Client: The target is copper homeostasis protein cutC homolog, from Ecdysozoa, possibly a single domain of it: MSARLEICVDSYESAVNAVNGGANQLEVCSALTLGGLTPSIGLVRRLRASYPNMPLFVLIRPRNGDFIYTKEEVDVMLEDLRVMKSIGVAGFVFGIMNK

The starting nanobody, numbered sequentially along its chain, is: QVQLVESGGGSVQAGGSLRLSCAASGNTYIIRSVGWFRQAPGKEREGVAALDIAYGKTYYADSVKGRFTVSLDNAKNTVYLQMNSLKPEDTALYYCAADNVSFRGGGDLFLLIDYWGQGTQVTVSA

Backbone model:
Amino acid sequence: MSARLEICVDSYESAVNAVNGGANQLEVCSALTLGGLTPSIGLVRRLRASYPNMPLFVLIRPRNGDFIYTKEEVDVMLEDLRVMKSIGVAGFVFGIMNK
Amino acid sequence: QVQLVESGGGSVQAGGSLRLSCAASGNTYIIRSVGWFRQAPGKEREGVAALDIAYGKTYYADSVKGRFTVSLDNAKNTVYLQMNSLKPEDTALYYCAADNVSFRGGGDLFLLIDYWGQGTQVTVSA
Repeated sequence: MSARLEICVDSYESAVNAVNGGANQLEVCSALTLGGLTPSIGLVRRLRASYPNMPLFVLIRPRNGDFIYTKEEVDVMLEDLRVMKSIGVAGFVFGIMNK
Repeated sequence: QVQLVESGGGSVQAGGSLRLSCAASGNTYIIRSVGWFRQAPGKEREGVAALDIAYGKTYYADSVKGRFTVSLDNAKNTVYLQMNSLKPEDTALYYCAADNVSFRGGGDLFLLIDYWGQGTQVTVSA
């Protein structure tokens, strides 16, 4: 529960730059120009392989737009979470607002 | 991974105070939220208080607002629950919980609770 430098990345190249820039952990997503979406499994697996000691926090956000999701969209997010959890990432960021 | 150990429970008269502690060990850097739950006999487990470490926001159940305070000691990796003005209805088994999920925008703190302590009993007599 200490302060750590976490950098958001949406590509292998940006992840390399973040690591070289001194990141202690990464938030992995796709499409940062849209504020970030759920990344491909391929990107997450490659980063786990390339940086086995780098904590990865995977963004779960299934679409652009607001953060108010239907039940079906929440089910998509939970399926993505289960898949990413099986890869052994350190944790998650959910792009959802409960009100 | 992460282990949580509660302490500080016990018996106290109504109007009294107790401070619960939850010591975290292991890969504590993955913890993004921590909180306290309680379960009284014959009742469902309910959330009591929580701290979003990433955004620094605290949450309290209506039944404990103004009486309970959650806080964090980063140096000791320990979360506290200060319980004041205790009432008999506060009697319960109190659990520390932690989550490696955070929410953009500060939504629900505990979607998937992966880490629980063993619980510590708090008993408040009339």

Consultant: All structures and changes in binding discussed here are predictions, not measurements.

Client: I'd welcome your opinion on whether Y29R with G105D pushes the binder's affinity up or down.

Consultant: Down, by prediction. In CDR1, Y29 rests against the target's R4 and P55, while G105 in CDR3 has no lasting contact. An arginine beside R4 could be repelled, but this variant has no reliable modelled pose, so the cause is uncertain. The starting design stays the running best.

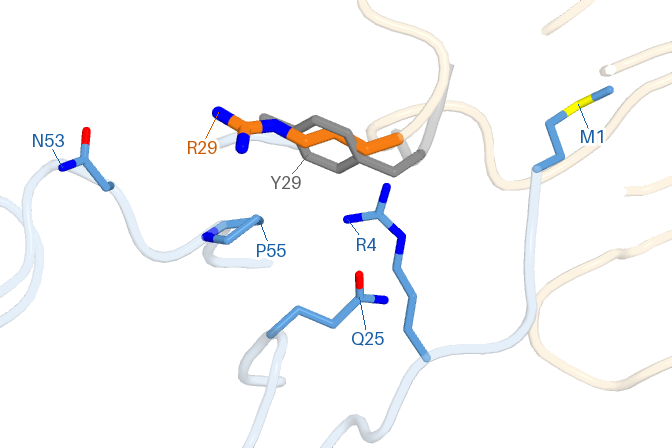
Y29R near target R4 and P55, with the old side chain gray, the new one orange and target residues blue. Only one of the repeated predictions is pictured each time, with dashes for its possible hydrogen bonds; a bond that most other predictions lack is treated as absent in the text.

Client: Is N100R with D108L likely to make the binder stickier?

Consultant: Yes, likely much stickier. In CDR3, N100 hydrogen-bonds to the target's A90 backbone and pairs with F92 backbone to backbone. The longer arginine keeps these bonds and also reaches the V89 backbone, despite the nearby positive charge of target K85. Binder G105 gains a backbone bond to target I96, while binder D114 loses its salt bridge to K85. Position 108 has no stable contact either way, though removing its charge could matter. Both mutations enter the running best.

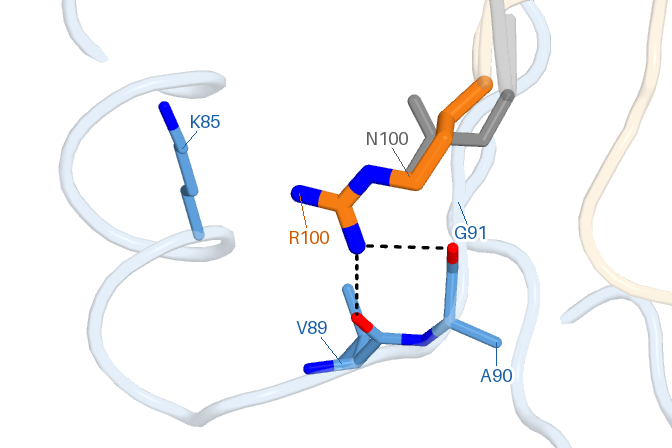
N100R beside target K85, V89, A90 and G91.

Client: Kindly let me know what you would expect R104E with L109G to do to binding, if anything.

Consultant: Probably weaken it greatly. Binder R104 forms a salt bridge with target E27, hydrogen-bonds to the G35 backbone and lies against L59, F67, V93 and G95. Glutamate retains only F67 and a backbone bond to F94, and its charge presumably suits E27 poorly. Glycine at 109 also gives up most of leucine's contact with target N98.

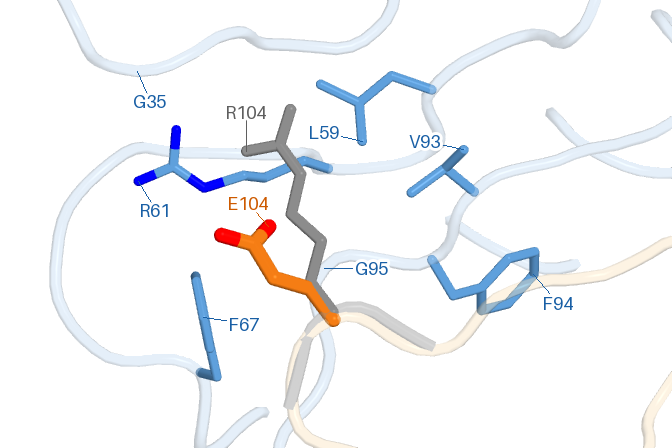
R104E among target G35, L59, R61, F67 and F94.

Client: Do T28L and G106N push affinity up or down?

Consultant: Sharply down, in the prediction. Binder T28 touches target M1, but leucine does not, and binder N74 and N77 lose M1 too. At 106, glycine grazes target N98, and asparagine merely brushes I96 through N98. Loosening around M1 or losing glycine's flexibility may be responsible.

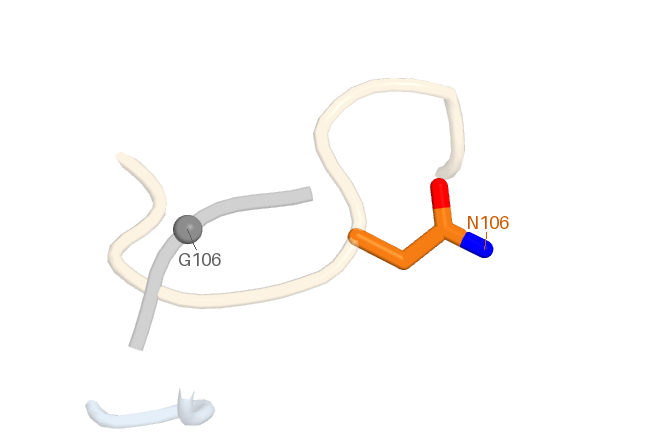
G106N, with the old binder overlaid on the new pose and no target residue close enough to draw.

Client: Is R100N with L109G likely to make it stickier?

Consultant: No, likely less sticky. Returning to asparagine forfeits the bond to the target's V89 backbone, and binder G105 loses its bond to I96. Glycine at 109 again only grazes target N98. This fits a useful role for arginine's reach, without isolating it.

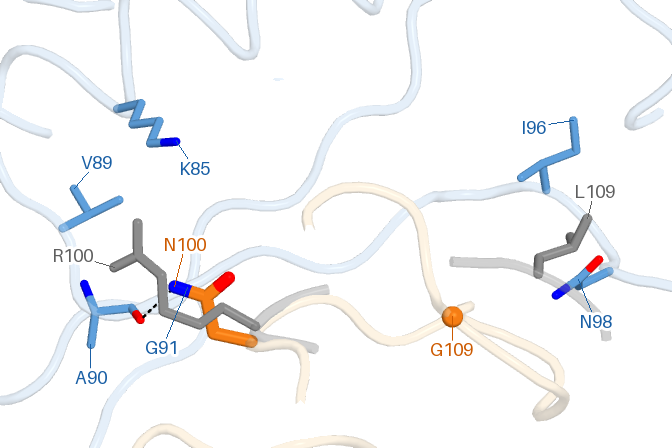
R100N and L109G with target V89, A90, I96 and N98.

Client: What would you expect from L108G with I113V?

Consultant: Probably weaker binding. Neither CDR3 position holds a steady target contact before or after. Binder L109 leaves target N98 while L112 gains L81, so the loop may settle differently, but the contacts offer no clear explanation.

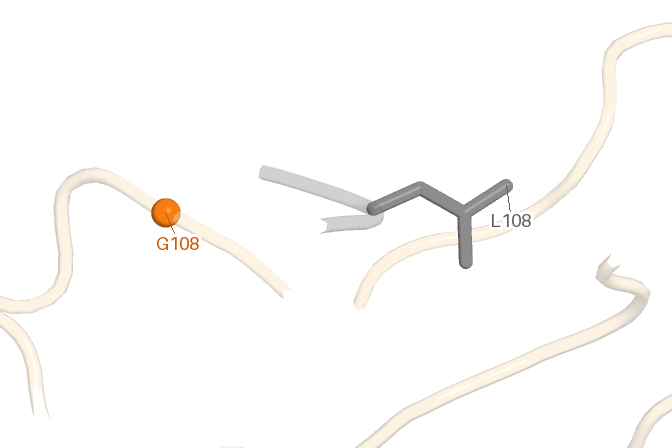
L108G, with the old binder overlaid on the new pose and no target residue within drawing range.

Client: Your opinion, please: does R100N with F103Y move affinity up or down?

Consultant: Down, as modelled. Asparagine again lacks the bond to target V89. Binder F103 lies against target F94 and I96, whereas tyrosine keeps only F94, and neighboring R104 loses target G35 and L59. Either mutation could contribute.

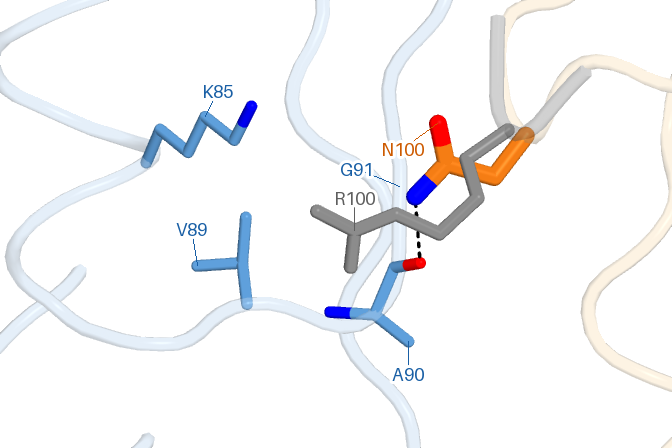
R100N near target K85, V89, A90 and G91.

Client: Are V101E and L111F likely to make the binder stickier?

Consultant: No, likely far less sticky. Binder V101 sits against target F92 and F94, and L111 against L78, L81 and F94, forming a hydrophobic cluster. The variant adopts a different pose, where glutamate forms a salt bridge with target K85 but leaves F94, and the new phenylalanine has no stable contact. A charge and a bulkier ring seem poorly suited to this patch.

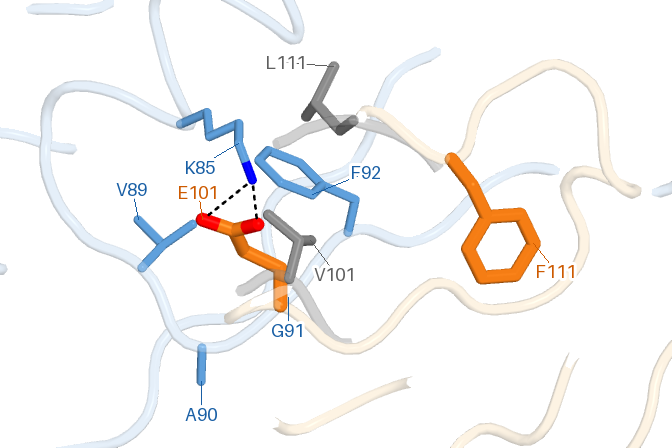
V101E and L111F with target K85, A90 and F92, the old binder overlaid on the new pose.

Client: Kindly tell me what Y29I with V101A should do to binding.

Consultant: Probably weaken it considerably. Isoleucine keeps target R4 but loses P55, which tyrosine's ring reaches. Alanine still touches target F92 and F94, though with less surface to bury, and binder L111 loses target L78. Both smaller side chains plausibly loosen the fit.

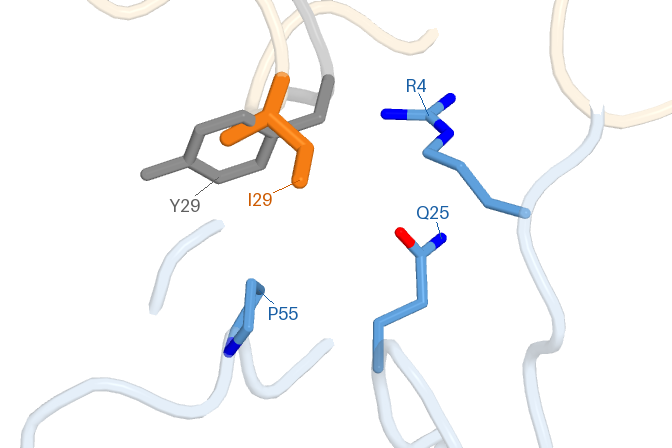
Y29I beside target R4, Q25 and P55.

Client: Would R100I with F103I send affinity up or down?

Consultant: Far down, by prediction. Isoleucine cannot make arginine's side-chain hydrogen bonds to the target's V89 and A90 backbone, and at 103 it replaces a ring lying on target F94 and I96. No dependable pose emerges, so these explanations are tentative.

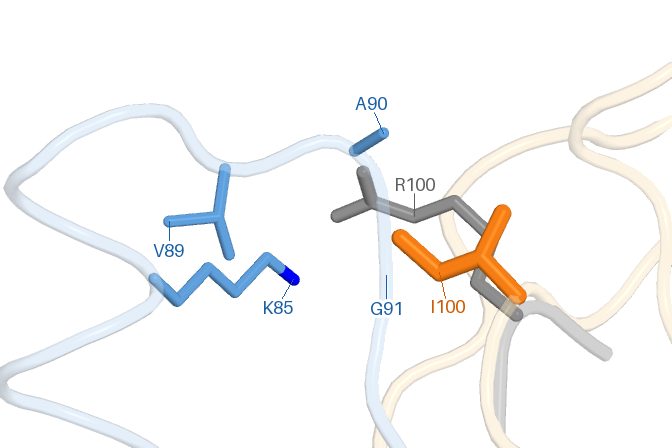
R100I near target K85, V89, A90 and G91.

Client: Is F103Y with G107Y likely to make it stickier?

Consultant: Yes, likely much stickier. G107 has no steady contact, whereas tyrosine there covers target I96, M97 and N98. Y103 keeps target F94 but releases I96. Binder L109 now meets I96 and binder Y55 meets V93, although R104 loses L59 and its salt bridge to E27. The newly covered surface is a plausible source of the gain, but neither mutation is tested alone. Both join the running best.

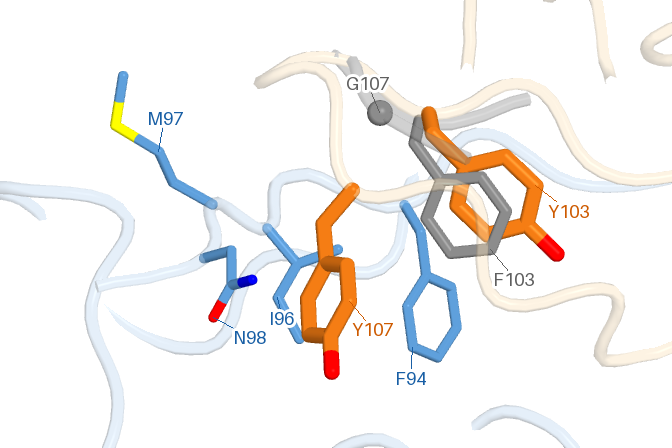
F103Y and G107Y against target F94, I96, M97 and N98.

Client: What do you expect Y29W with R104Y to do to binding strength?

Consultant: Probably reduce it. Tryptophan keeps target R4 and P55 and adds F57. Tyrosine at 104 keeps F67 and the F94 backbone bond, and adds packing on target L59, V93, F94 and G95, but loses arginine's hydrogen bond to G35. That bond may matter more than the added packing, or tryptophan may fit less well.

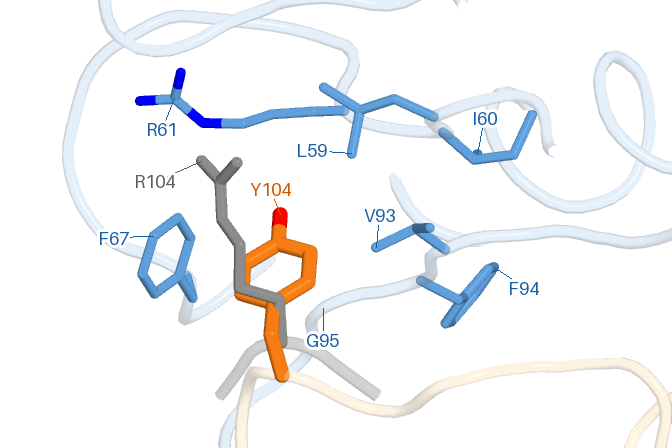
R104Y among target L59, F67, V93, F94 and G95.

Client: I'd welcome your view on G105P with Y107F: up or down?

Consultant: Steeply down, according to the prediction. Phenylalanine keeps tyrosine's contacts with target I96, M97 and N98, and proline presses on F67 and M97, which glycine only skims. Binder R104 regains target E27 but loses G35, and binder Y55 leaves V93. Proline may constrain the loop unfavorably, though the missing tyrosine hydroxyl could also count.

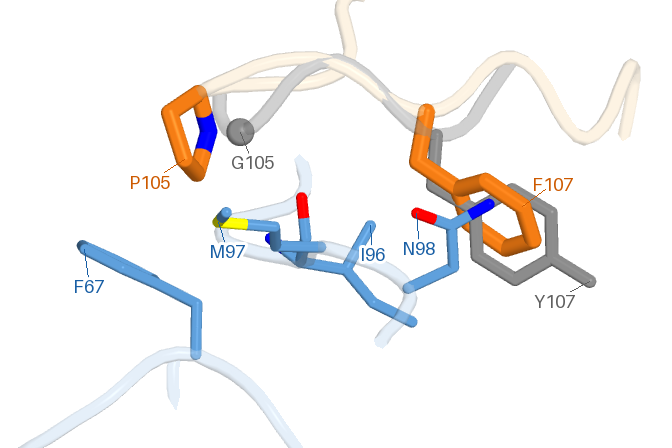
G105P and Y107F beside target F67, I96, M97 and N98.

Client: Would Y29I with S102L make the binder stickier?

Consultant: No, likely far less sticky. Binder S102 pairs its backbone with target F92 and F94, like a neighboring strand in a sheet. The pose shifts, with leucine touching target F57 and pairing with A90 and F92 instead. Isoleucine at 29 loses both target R4 and P55. The slipped pairing suggests that 102 has little room for bulk.

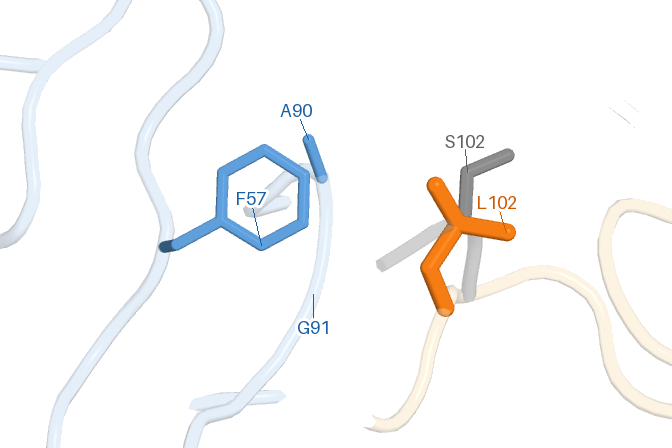
S102L near target F57, A90 and G91, the old binder overlaid on the new pose.

Client: Kindly say what K57S with L112G would do, if anything.

Consultant: Probably weaken binding greatly. Position 57 in the binder's CDR2 has no steady contact with either side chain. L112 leans on target K85 and F92, which glycine cannot reach, and binder Y107 also loses target I96. Lost hydrophobic packing is the more evident explanation.

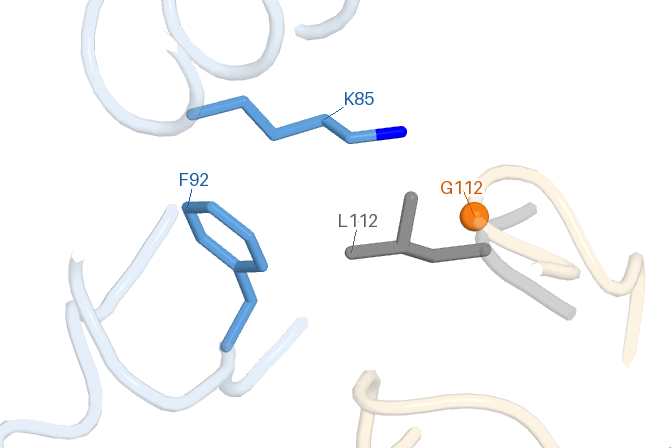
L112G beside target K85 and F92.

Client: Do R100V and R104Y push affinity up or down?

Consultant: Far down, as computed. Valine touches target G91 but cannot hydrogen-bond to V89 and A90, and tyrosine again loses target G35. The backbone pairing with F92 and F94 survives, which suggests that the arginine side chains add something it cannot replace.

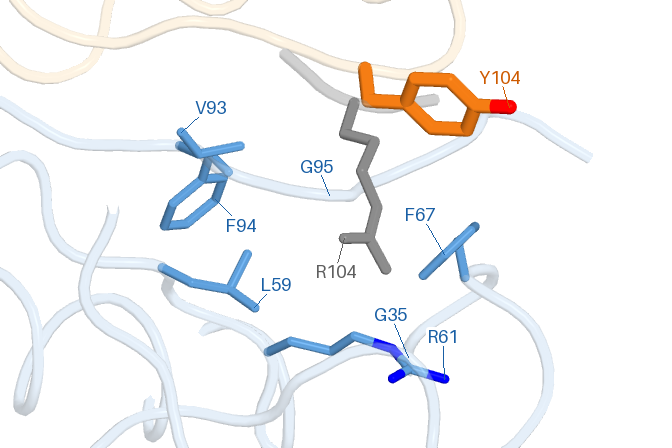
R104Y near target G35, F67, F94 and G95.

Client: Is I53V with L111Y likely to make it stickier?

Consultant: No, likely much less sticky. Binder I53 in CDR2 touches target M1, and valine does not. Tyrosine at 111 loses leucine's contacts with target L78, L81 and F94, and the binder takes a different pose. This echoes the variant containing L111F and hints that a ring fits badly here.

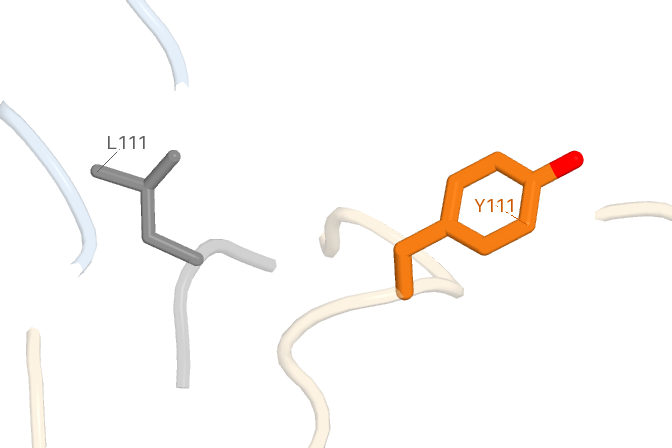
L111Y, with the old binder overlaid on the new pose and no target residue near enough to show.

Client: Which design comes out best overall, and what does this target want?

Consultant: The best carries N100R, F103Y, G107Y and D108L. It has a confidently modelled interface and is predicted to bind far better than the start: QVQLVESGGGSVQAGGSLRLSCAASGNTYIIRSVGWFRQAPGKEREGVAALDIAYGKTYYADSVKGRFTVSLDNAKNTVYLQMNSLKPEDTALYYCAADRVSYRGGYLLFLLIDYWGQGTQVTVSA

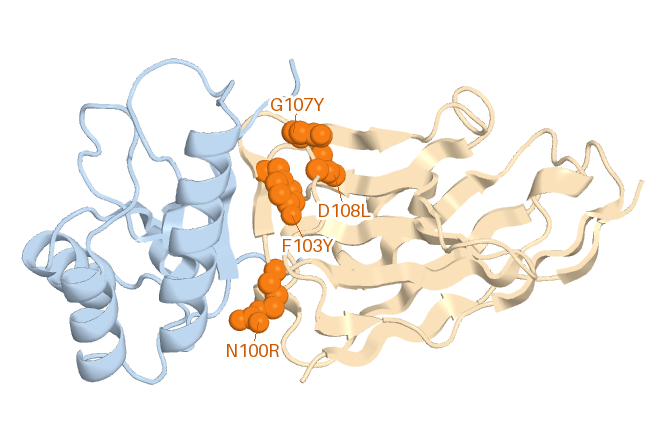
The final complex, with the target pale blue, the binder pale orange and side chains that differ from the start as orange spheres.

Consultant: The predictions favor a CDR3 that pairs its backbone with the target's F92 to F94 strand through binder positions 100, 102 and 104. They favor arginines at 100 and 104, reaching the target backbone at V89, A90 and G35, with a small serine at 102 and a flexible glycine at 105.

Around that strand they favor hydrophobic cover: valine at 101, an aromatic ring at 103, tyrosine at 107 over target I96 to N98, and leucines at 109, 111 and 112, with 111 against the target's helical L78 and L81. Outside CDR3, the best design keeps Y29 on target R4 and P55, R32 salt-bridged to E6, I53 on M1 and Y55 on V93.

They disfavor acidic residues at 101 or 104, bulk at 102, proline at 105, rings at 111 and trimming the leucines to glycine. Extra contacts or a new salt bridge do not ensure a predicted gain, and because the mutations come in pairs, each single-position preference remains an inference.